Interviewer: The target is ribonuclease D from Haemophilus influenzae, with this sequence: MIKECQNPPHFRVIADNAALLEVCNLAQQKSAVALDTEFMRVSTYFPKLGLIQLYDGERVSLIDPLAITDFSPFIALLANPKVLKSLTFL

The starting minibinder is: QNLIDLYIKLLILQLEAMANGGEISEEEFEEIVRLASQSSEDVREAFPYAIKKAEKNGGDPPKRKAIVVMYFLEKLKELLKAEQREKEEQQ

A model of the two together, with the target as the first chain:
């Protein structure tokens, strides 16, 4: 039975390198994560990454890519074959 | 699954480009071309589309390859959404 009363996932805005490291370390422990990317156009007509959503089964991390200067923990998560990546679109 | 794997690879390259002044190397770009050429017809057509969009709307020349990758990522996301929509209609 699918329970409607399940609590919604926690969410957190990730806007610095330390917070990104923390959530990536937690996600590395999971067998799968779901991702979504959002694109925006700023002063140009070409798209830029405006938001990355990461769901590790327990929490939603709303990553602000413009606030991050070191993506190495996230790149390691993306490259880790032990963590299945799926894409979720809204 | 190949579409998701390609998307993840492009995302990694874009994130690395952000740390490298918004630039993707010629070698990295040639790998993207190779991977796209081995993909489905929709994916293969998405790449020339991305190039055309970047030529019309791109930034300065050193960053143009990264702009192509961004248009390509955006188009691949649309293709993935269409695949998901088709699965939902079959249910």
């Amino acid at each position: 039975m699918i329970k409607e009363c399940q609590n919604p996932p926690h969410f957190r805005v990730i806007a610095d390198n330390a917070a990104l490291l923390e959530v990536c370390n937690l996600a590395q422990q999971k067998s799968a994560v779901a991702l979504d990317t959002e694109f925006m156009r700023v002063s140009t007509y070409f798209p830029k990454l405006g938001l990355i959503q990461l769901y590790d089964g327990e929490r939603v991390s709303l990553i602000d890519p413009l606030a991050i200067t070191d993506f190495s923990p996230f790149i390691a998560l993306l490259a880790n074959p032990k963590v299945l990546k799926s894409l979720t679109f809204l | 699954q190949n579409l998701i794997d390609l998307y993840i690879k492009l995302l990694i390259l874009q994130l690395e480009a952000m740390a490298n002044g918004g630039e993707i190397s010629e070698e990295e770009f040639e790998e993207i071309v190779r991977l796209a050429s081995q993909s489905s017809e929709d994916v293969r057509e998405a790449f020339p589309y991305a190039i055309k969009k970047a030529e019309k709307n791109g930034g300065d020349p050193p960053k143009r390859k990264a702009i192509v990758v961004m248009y390509f990522l955006e188009k691949l996301k649309e293709l993935l959404k269409a695949e998901q929509r088709e699965k939902e209609e079959q249910q």

Designer: Every structure here is computed rather than measured, as is every judgment that a change strengthens, weakens or preserves binding.

Interviewer: Estimate whether N57V/M70W/Y71F improves, impairs or maintains binding.

Designer: The prediction is that it improves binding, so this candidate becomes the baseline. In the binder's fourth helix, Trp70 keeps methionine's contacts with target Phe39, Pro47, Lys48 and Leu49, and adds Phe46. Binder Val57, in the third helix, reaches Phe46 as well as target Tyr45, while binder Phe71 stays against Phe46 and Pro47. More nonpolar surface probably suits this aromatic patch, though no single mutation can take the credit.

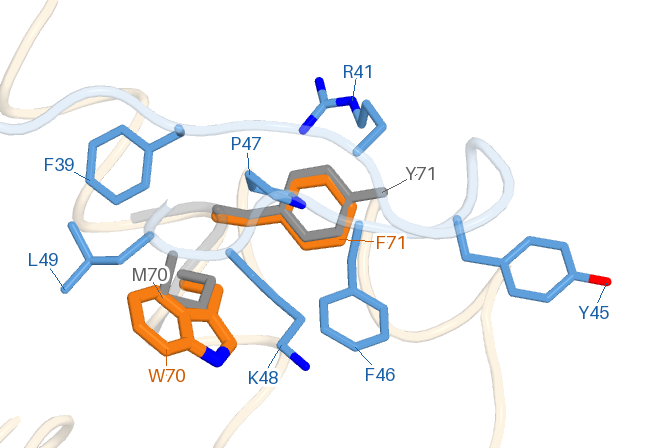
M70W and Y71F, with old side chains in gray, new ones in orange and target residues, including Phe39, Phe46 and Pro47, in blue. Dashes in these pictures mark polar contacts in a single prediction; the text follows the consensus of the predictions, so the two can differ.

Interviewer: Does D60V/W70G/Q84R disrupt the binder's association with the target?

Designer: Yes, association is predicted to weaken. Glycine has no side chain, and of tryptophan's broad footprint only a glancing contact with target Pro47 remains. That is the likeliest cause. Binder Arg84 gains a hydrogen bond to the backbone of target Leu87, and loop position 60 has no lasting contact either way.

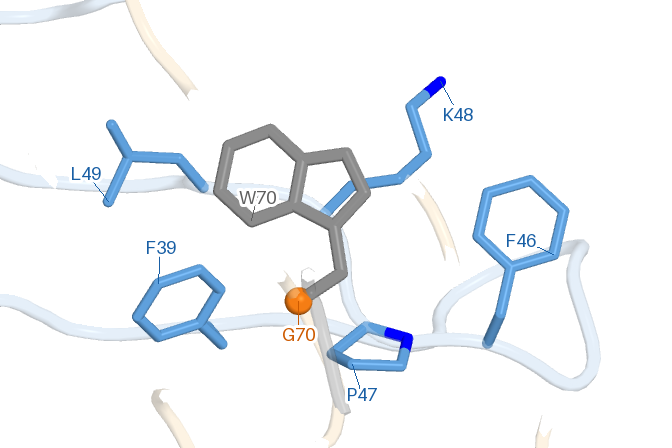
W70G beside target Phe39, Phe46, Pro47, Lys48 and Leu49.

Interviewer: Is the binder worse than the baseline after V57I/Q84R?

Designer: No, it is expected to bind about the same, and the baseline stays. Binder Ile57 keeps target Tyr45 but loses Phe46. Arg84, like the glutamine before it, only skims the target near Phe89.

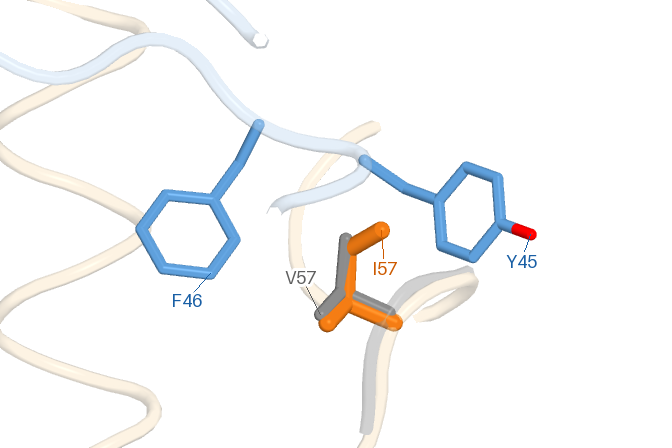
V57I beside target Tyr45 and Phe46.

Interviewer: What is your estimate for I8T/W70G/F71Y?

Designer: It likely impairs binding severely. The tryptophan's contacts mostly vanish again, and Thr8, in the binder's first helix, loses the contact isoleucine makes with target Leu78. Binder Tyr71 adds a hydrogen bond to the backbone of target Tyr45, but that seems small compensation for stripping nonpolar surface from separate patches.

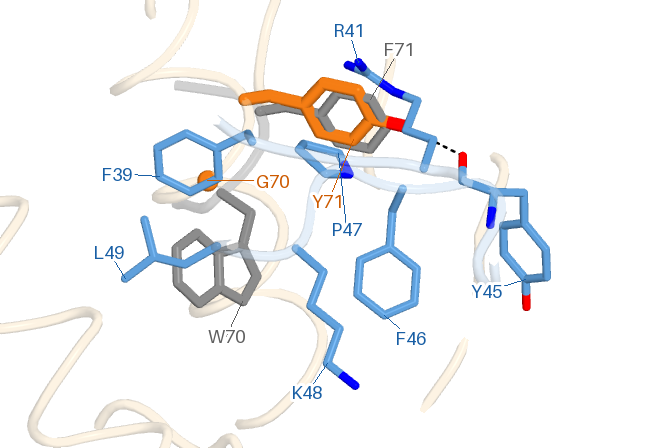
F71Y and W70G near target Phe39, Tyr45, Phe46 and Pro47.

Interviewer: Does L11I/E16M/K81Q disrupt association?

Designer: No, predicted association is essentially unaffected, so the baseline stands. Binder Leu11 rests against target Leu78, whereas isoleucine only brushes it, along with Thr37 and Leu49. Binder position 16 still grazes target Ile75, and Gln81 lies against target Phe89 as lysine does, suggesting that this contact needs no charge.

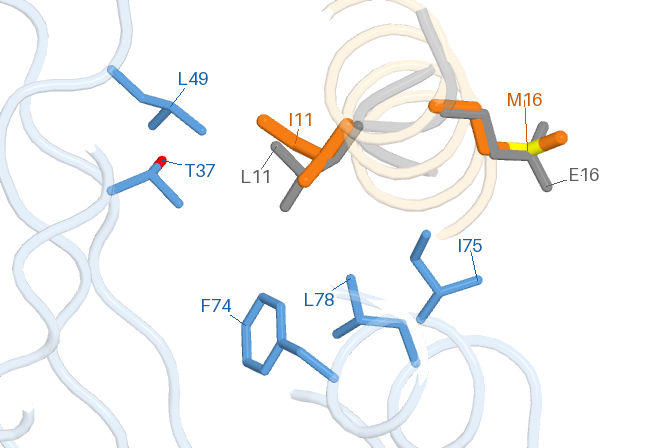
L11I and E16M near target Thr37, Leu49, Ile75 and Leu78.

Interviewer: Is it a worse binder after E16F/E74D/K77E?

Designer: Yes, it is predicted to bind far worse. Binder Lys77 forms salt bridges with target Asp36 and Glu38; glutamate loses them and puts a negative charge beside Asp36. Shortening binder Glu74 to aspartate gives up the salt bridge to target Arg41 and the contact with Phe39. Binder Phe16 settles against target Ile75, but the broken charge pairing probably dominates.

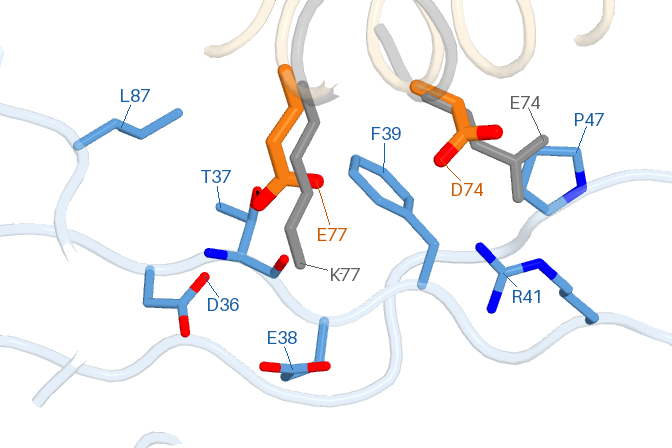
K77E and E74D near target Asp36, Glu38, Phe39 and Arg41.

Interviewer: Would Q14Y/Q84R improve, impair or maintain binding?

Designer: Modelled binding is impaired. Binder Gln14 has no stable contact, while tyrosine touches target Leu49 and hydrogen-bonds to the Pro47 backbone. Binder Arg84 reaches target Leu90. However, binder Val57 loses target Tyr45 and Phe46, and Trp70 loses Phe46 too. The new ring may be unsettling an existing fit.

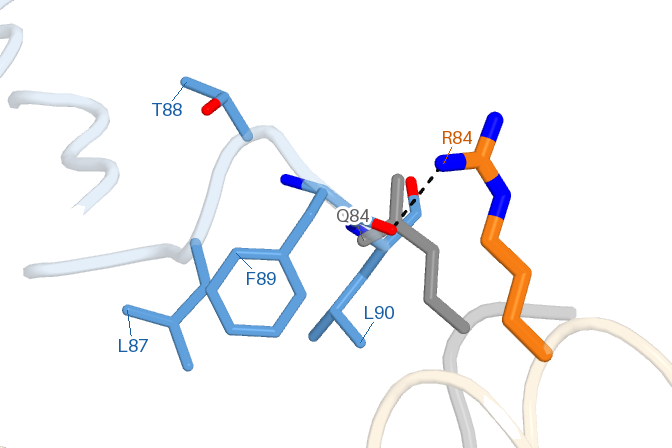
Q84R near target Leu87, Phe89 and Leu90.

Interviewer: Does A19D/G22D disrupt association?

Designer: No, association is predicted to strengthen, and this becomes the baseline. Neither original residue has a lasting contact. Asp19, in the binder's first helix, now lies against target Asp70 and Phe71 and hydrogen-bonds to the latter's backbone. Binder Asp22, in a loop, grazes target Lys48. The added contacts may outweigh the repulsion between Asp19 and Asp70, though the mutations' shares can't be separated.

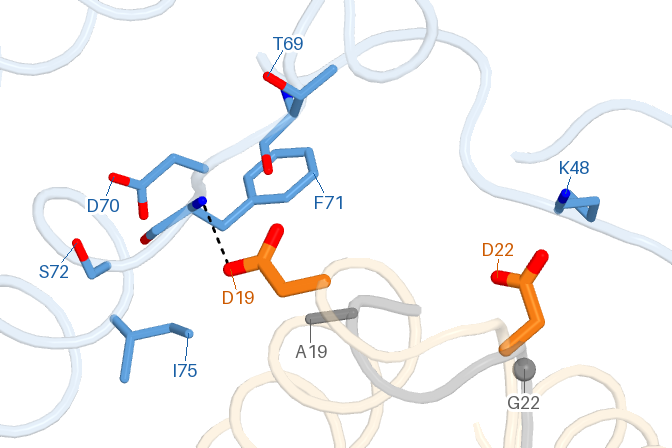
A19D and G22D near target Lys48, Asp70 and Phe71.

Interviewer: Is the binder worse than this baseline after Q14Y/E55R/Q84R?

Designer: Yes, it is expected to bind worse. Binder Tyr14 again meets target Leu49, while Trp70 loses both that residue and Phe46. Binder Phe71 also comes off Phe46. Arg84 hydrogen-bonds to the backbone of target Leu90, and binder position 55 stays out of contact. Competition between Tyr14 and Trp70 is a plausible explanation.

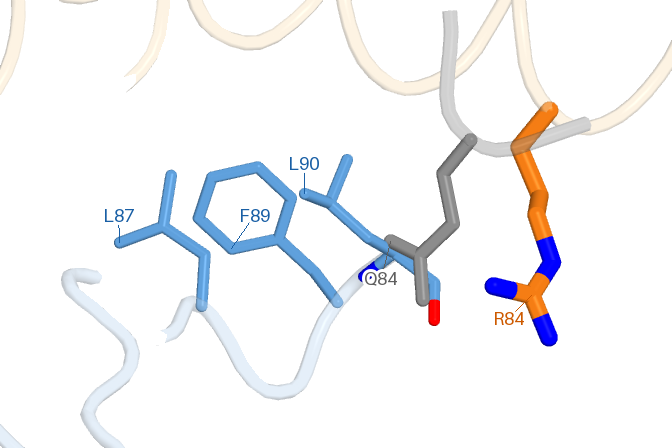
Q84R beside target Leu87, Phe89 and Leu90.

Interviewer: Estimate the effect of A17S/A66H/L80I.

Designer: It likely impairs binding. Binder Leu80 spans target Leu87 and Phe89, but isoleucine, which branches nearer the backbone, keeps only Leu87. Binder positions 17 and 66 show no stable target contact before or after, so the contacts can't reveal their part.

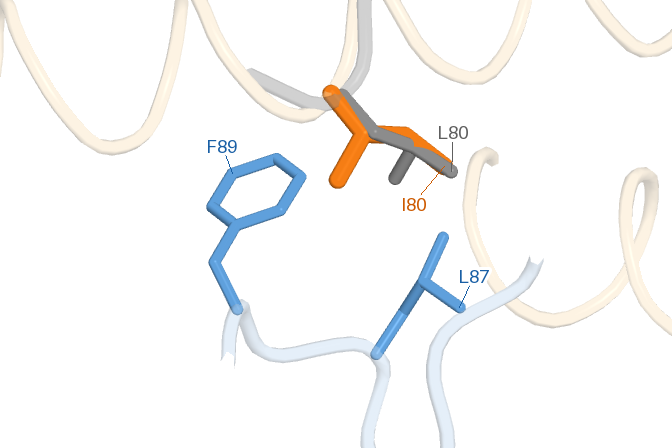
L80I beside target Leu87 and Phe89.

Interviewer: Does M18F/E74H/K77E disrupt association?

Designer: Yes, the predicted disruption is large. Binder Phe18 touches target Phe71 just as methionine does. His74 keeps target Phe39 and Pro47 but loses the Arg41 salt bridge, and Glu77 again faces target Asp36 with a like charge. Nonpolar contact apparently can't replace those charge pairs.

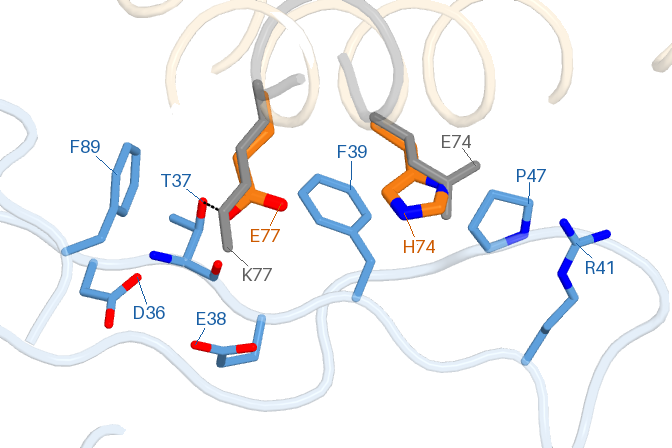
K77E and E74H near target Asp36, Glu38, Phe39 and Arg41.

Interviewer: Is it a worse binder after K52R/A66H/Q84R?

Designer: No, computed binding is about the same, and the baseline stays. Binder His66 picks up target Phe46, Arg84 contacts target Leu90 and bonds to its backbone, and position 52 remains out of contact. Extra contacts needn't bring a gain. Since A66H and Q84R are tolerated here, suspicion for the earlier setbacks shifts toward the mutations accompanying them.

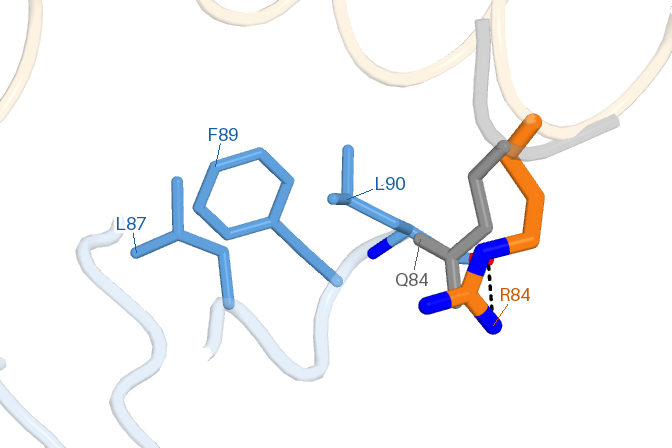
Q84R with target Leu87, Phe89 and Leu90.

Interviewer: Does Q14Y/E16K improve, impair or maintain binding?

Designer: The prediction is impaired binding. Binder Lys16 keeps glutamate's contact with target Ile75. Tyr14 only skims target Pro47, Lys48 and Leu49, yet binder Val57, Trp70 and Phe71 all lose target Phe46. Trp70 loses that contact whenever Tyr14 is present, which points to the tyrosine, although it never appears alone.

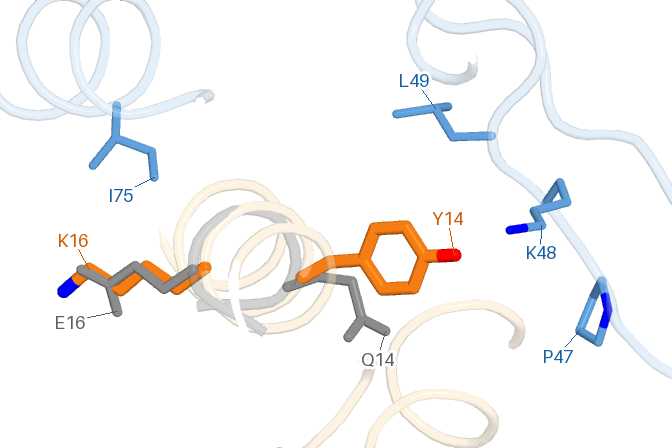
Q14Y and E16K near target Pro47, Lys48, Leu49 and Ile75.

Interviewer: Does I8R/D19S/F71R disrupt association?

Designer: Yes, it is predicted to do so severely. Binder Arg71 bonds to the backbone of target Tyr45, but loses Phe46 and brings positive charge near target Arg41. Ser19 gives up aspartate's hydrogen bond and only grazes the target. Arg8 keeps target Leu78 and bonds to its backbone, but loses Lys85. Any of these could contribute.

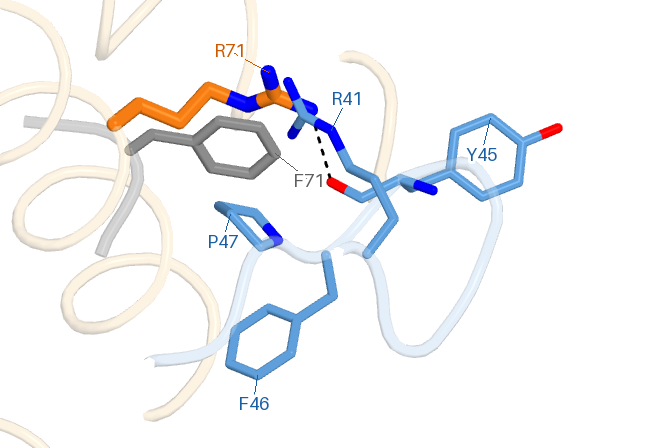
F71R near target Arg41, Tyr45, Phe46 and Pro47.

Interviewer: Is the binder worse after Y7F/L15Y/E74Q?

Designer: Yes, it is expected to bind worse. Binder Phe7 gains target Phe39 but lacks the hydroxyl that bonds to Thr37, and neutral Gln74 loses the salt bridge to target Arg41. Tyr15 keeps leucine's contacts with target Phe71, Phe74 and Ile75 and adds Leu49 and Ile52. Meanwhile binder Leu11 loses target Leu78, and Val57 and Trp70 lose Phe46, so the larger ring may be shifting the fit.

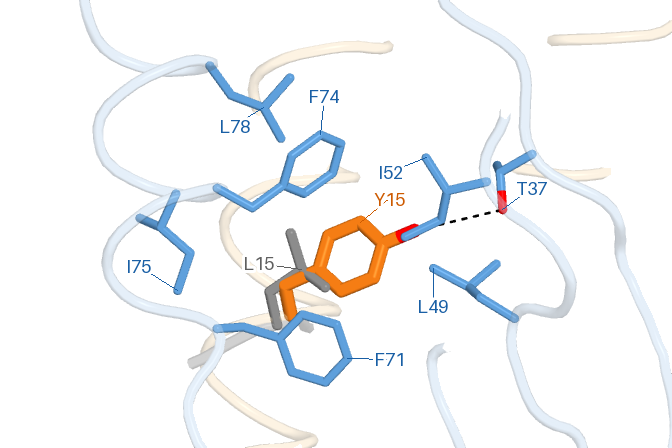
L15Y among target Leu49, Ile52, Phe71, Phe74 and Ile75.

Interviewer: What do you estimate for I67V/K77H?

Designer: It likely impairs binding. Binder Val67 keeps isoleucine's contact with target Phe46. His77 hydrogen-bonds to target Asp36 and the Thr37 backbone, but loses lysine's salt bridges and its contact with Phe89. A shorter, mostly neutral side chain probably serves this acidic spot less well.

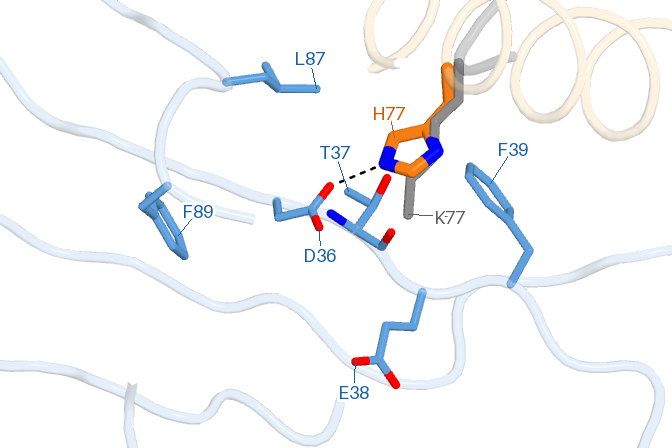
K77H near target Asp36, Thr37, Glu38 and Phe89.

Interviewer: Does L11V/L15Y/L73S disrupt association?

Designer: Yes, predicted association is much weaker. Binder Ser73 loses leucine's contact with target Phe39, while Val11 still touches target Leu78. Tyr15 again reaches target Leu49 and Ile52, but binder Asp19 loses its hold on target Asp70 and Phe71. Lost nonpolar contact and crowding by the tyrosine may both matter.

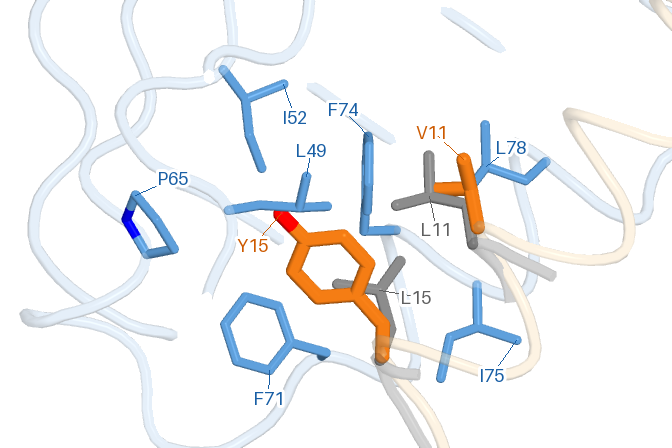
L15Y and L11V near target Leu49, Phe71, Phe74 and Leu78.

Interviewer: Is it a worse binder after I8T/R64E/W70G?

Designer: Yes, it is modelled as binding far worse. Binder Gly70 merely brushes target Phe39 and Pro47, Thr8 keeps target Leu78 but loses Lys85, and position 64 has no stable contact either way. Both candidates combining I8T with W70G fall further than the one with W70G that keeps Ile8. That suggests the isoleucine matters, though their other mutations differ.

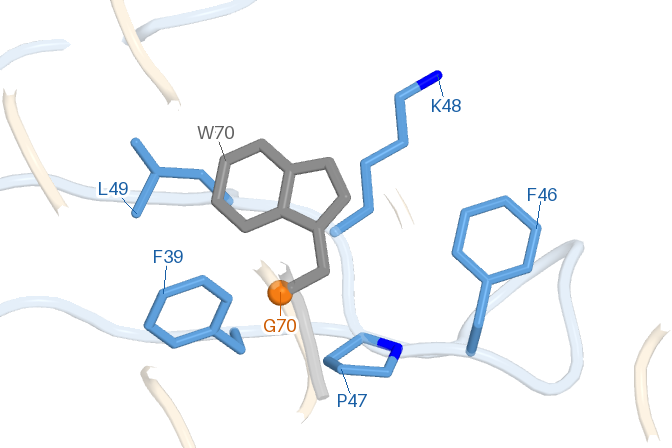
W70G near target Phe39, Phe46, Pro47, Lys48 and Leu49.

Interviewer: Which design comes out best overall?

Designer: The one carrying N57V/M70W/Y71F and A19D/G22D. It is predicted to bind far better than the start, with a confidently modelled interface. Its sequence is: QNLIDLYIKLLILQLEAMDNGDEISEEEFEEIVRLASQSSEDVREAFPYAIKKAEKVGGDPPKRKAIVVWFFLEKLKELLKAEQREKEEQQ

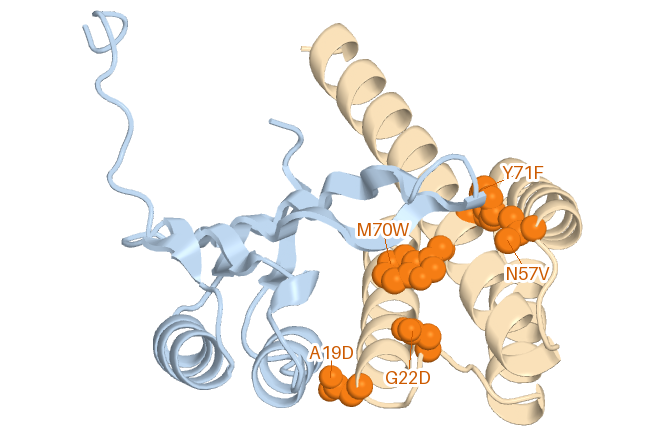
The final complex, with the target in pale blue, the binder in pale orange and side chains that differ from the start as orange spheres.

Interviewer: What does this target want from a binder?

Designer: The predictions favor broad nonpolar coverage of the target patch around Phe39, Phe46 and Pro47. The binder supplies it with a large aromatic at 70, supported by Val57, Ile67, Phe71 and Leu73. Next to that, they favor long, complementary charges: binder Lys77 for target Asp36 and Glu38, and binder Glu74 for target Arg41. Binder Leu80 covers target Leu87 and Phe89.

Along the binder's first helix, they favor aliphatic side chains at 8, 11 and 15, facing the target surface from Phe71 to Leu78. The best design also has hydrogen bonds from binder Tyr7 and Asp19, the latter introduced together with Asp22. Binder positions 16, 81 and 84 appear more forgiving.

The predictions argue against glycine at binder position 70, serine at 73, threonine at 8, arginine at 71, tyrosine at 14 or 15, and breaking the salt bridges at 74 and 77. Each appears only alongside other mutations, so these remain inferences. Throughout, new contacts tend not to help when they come at the expense of established ones.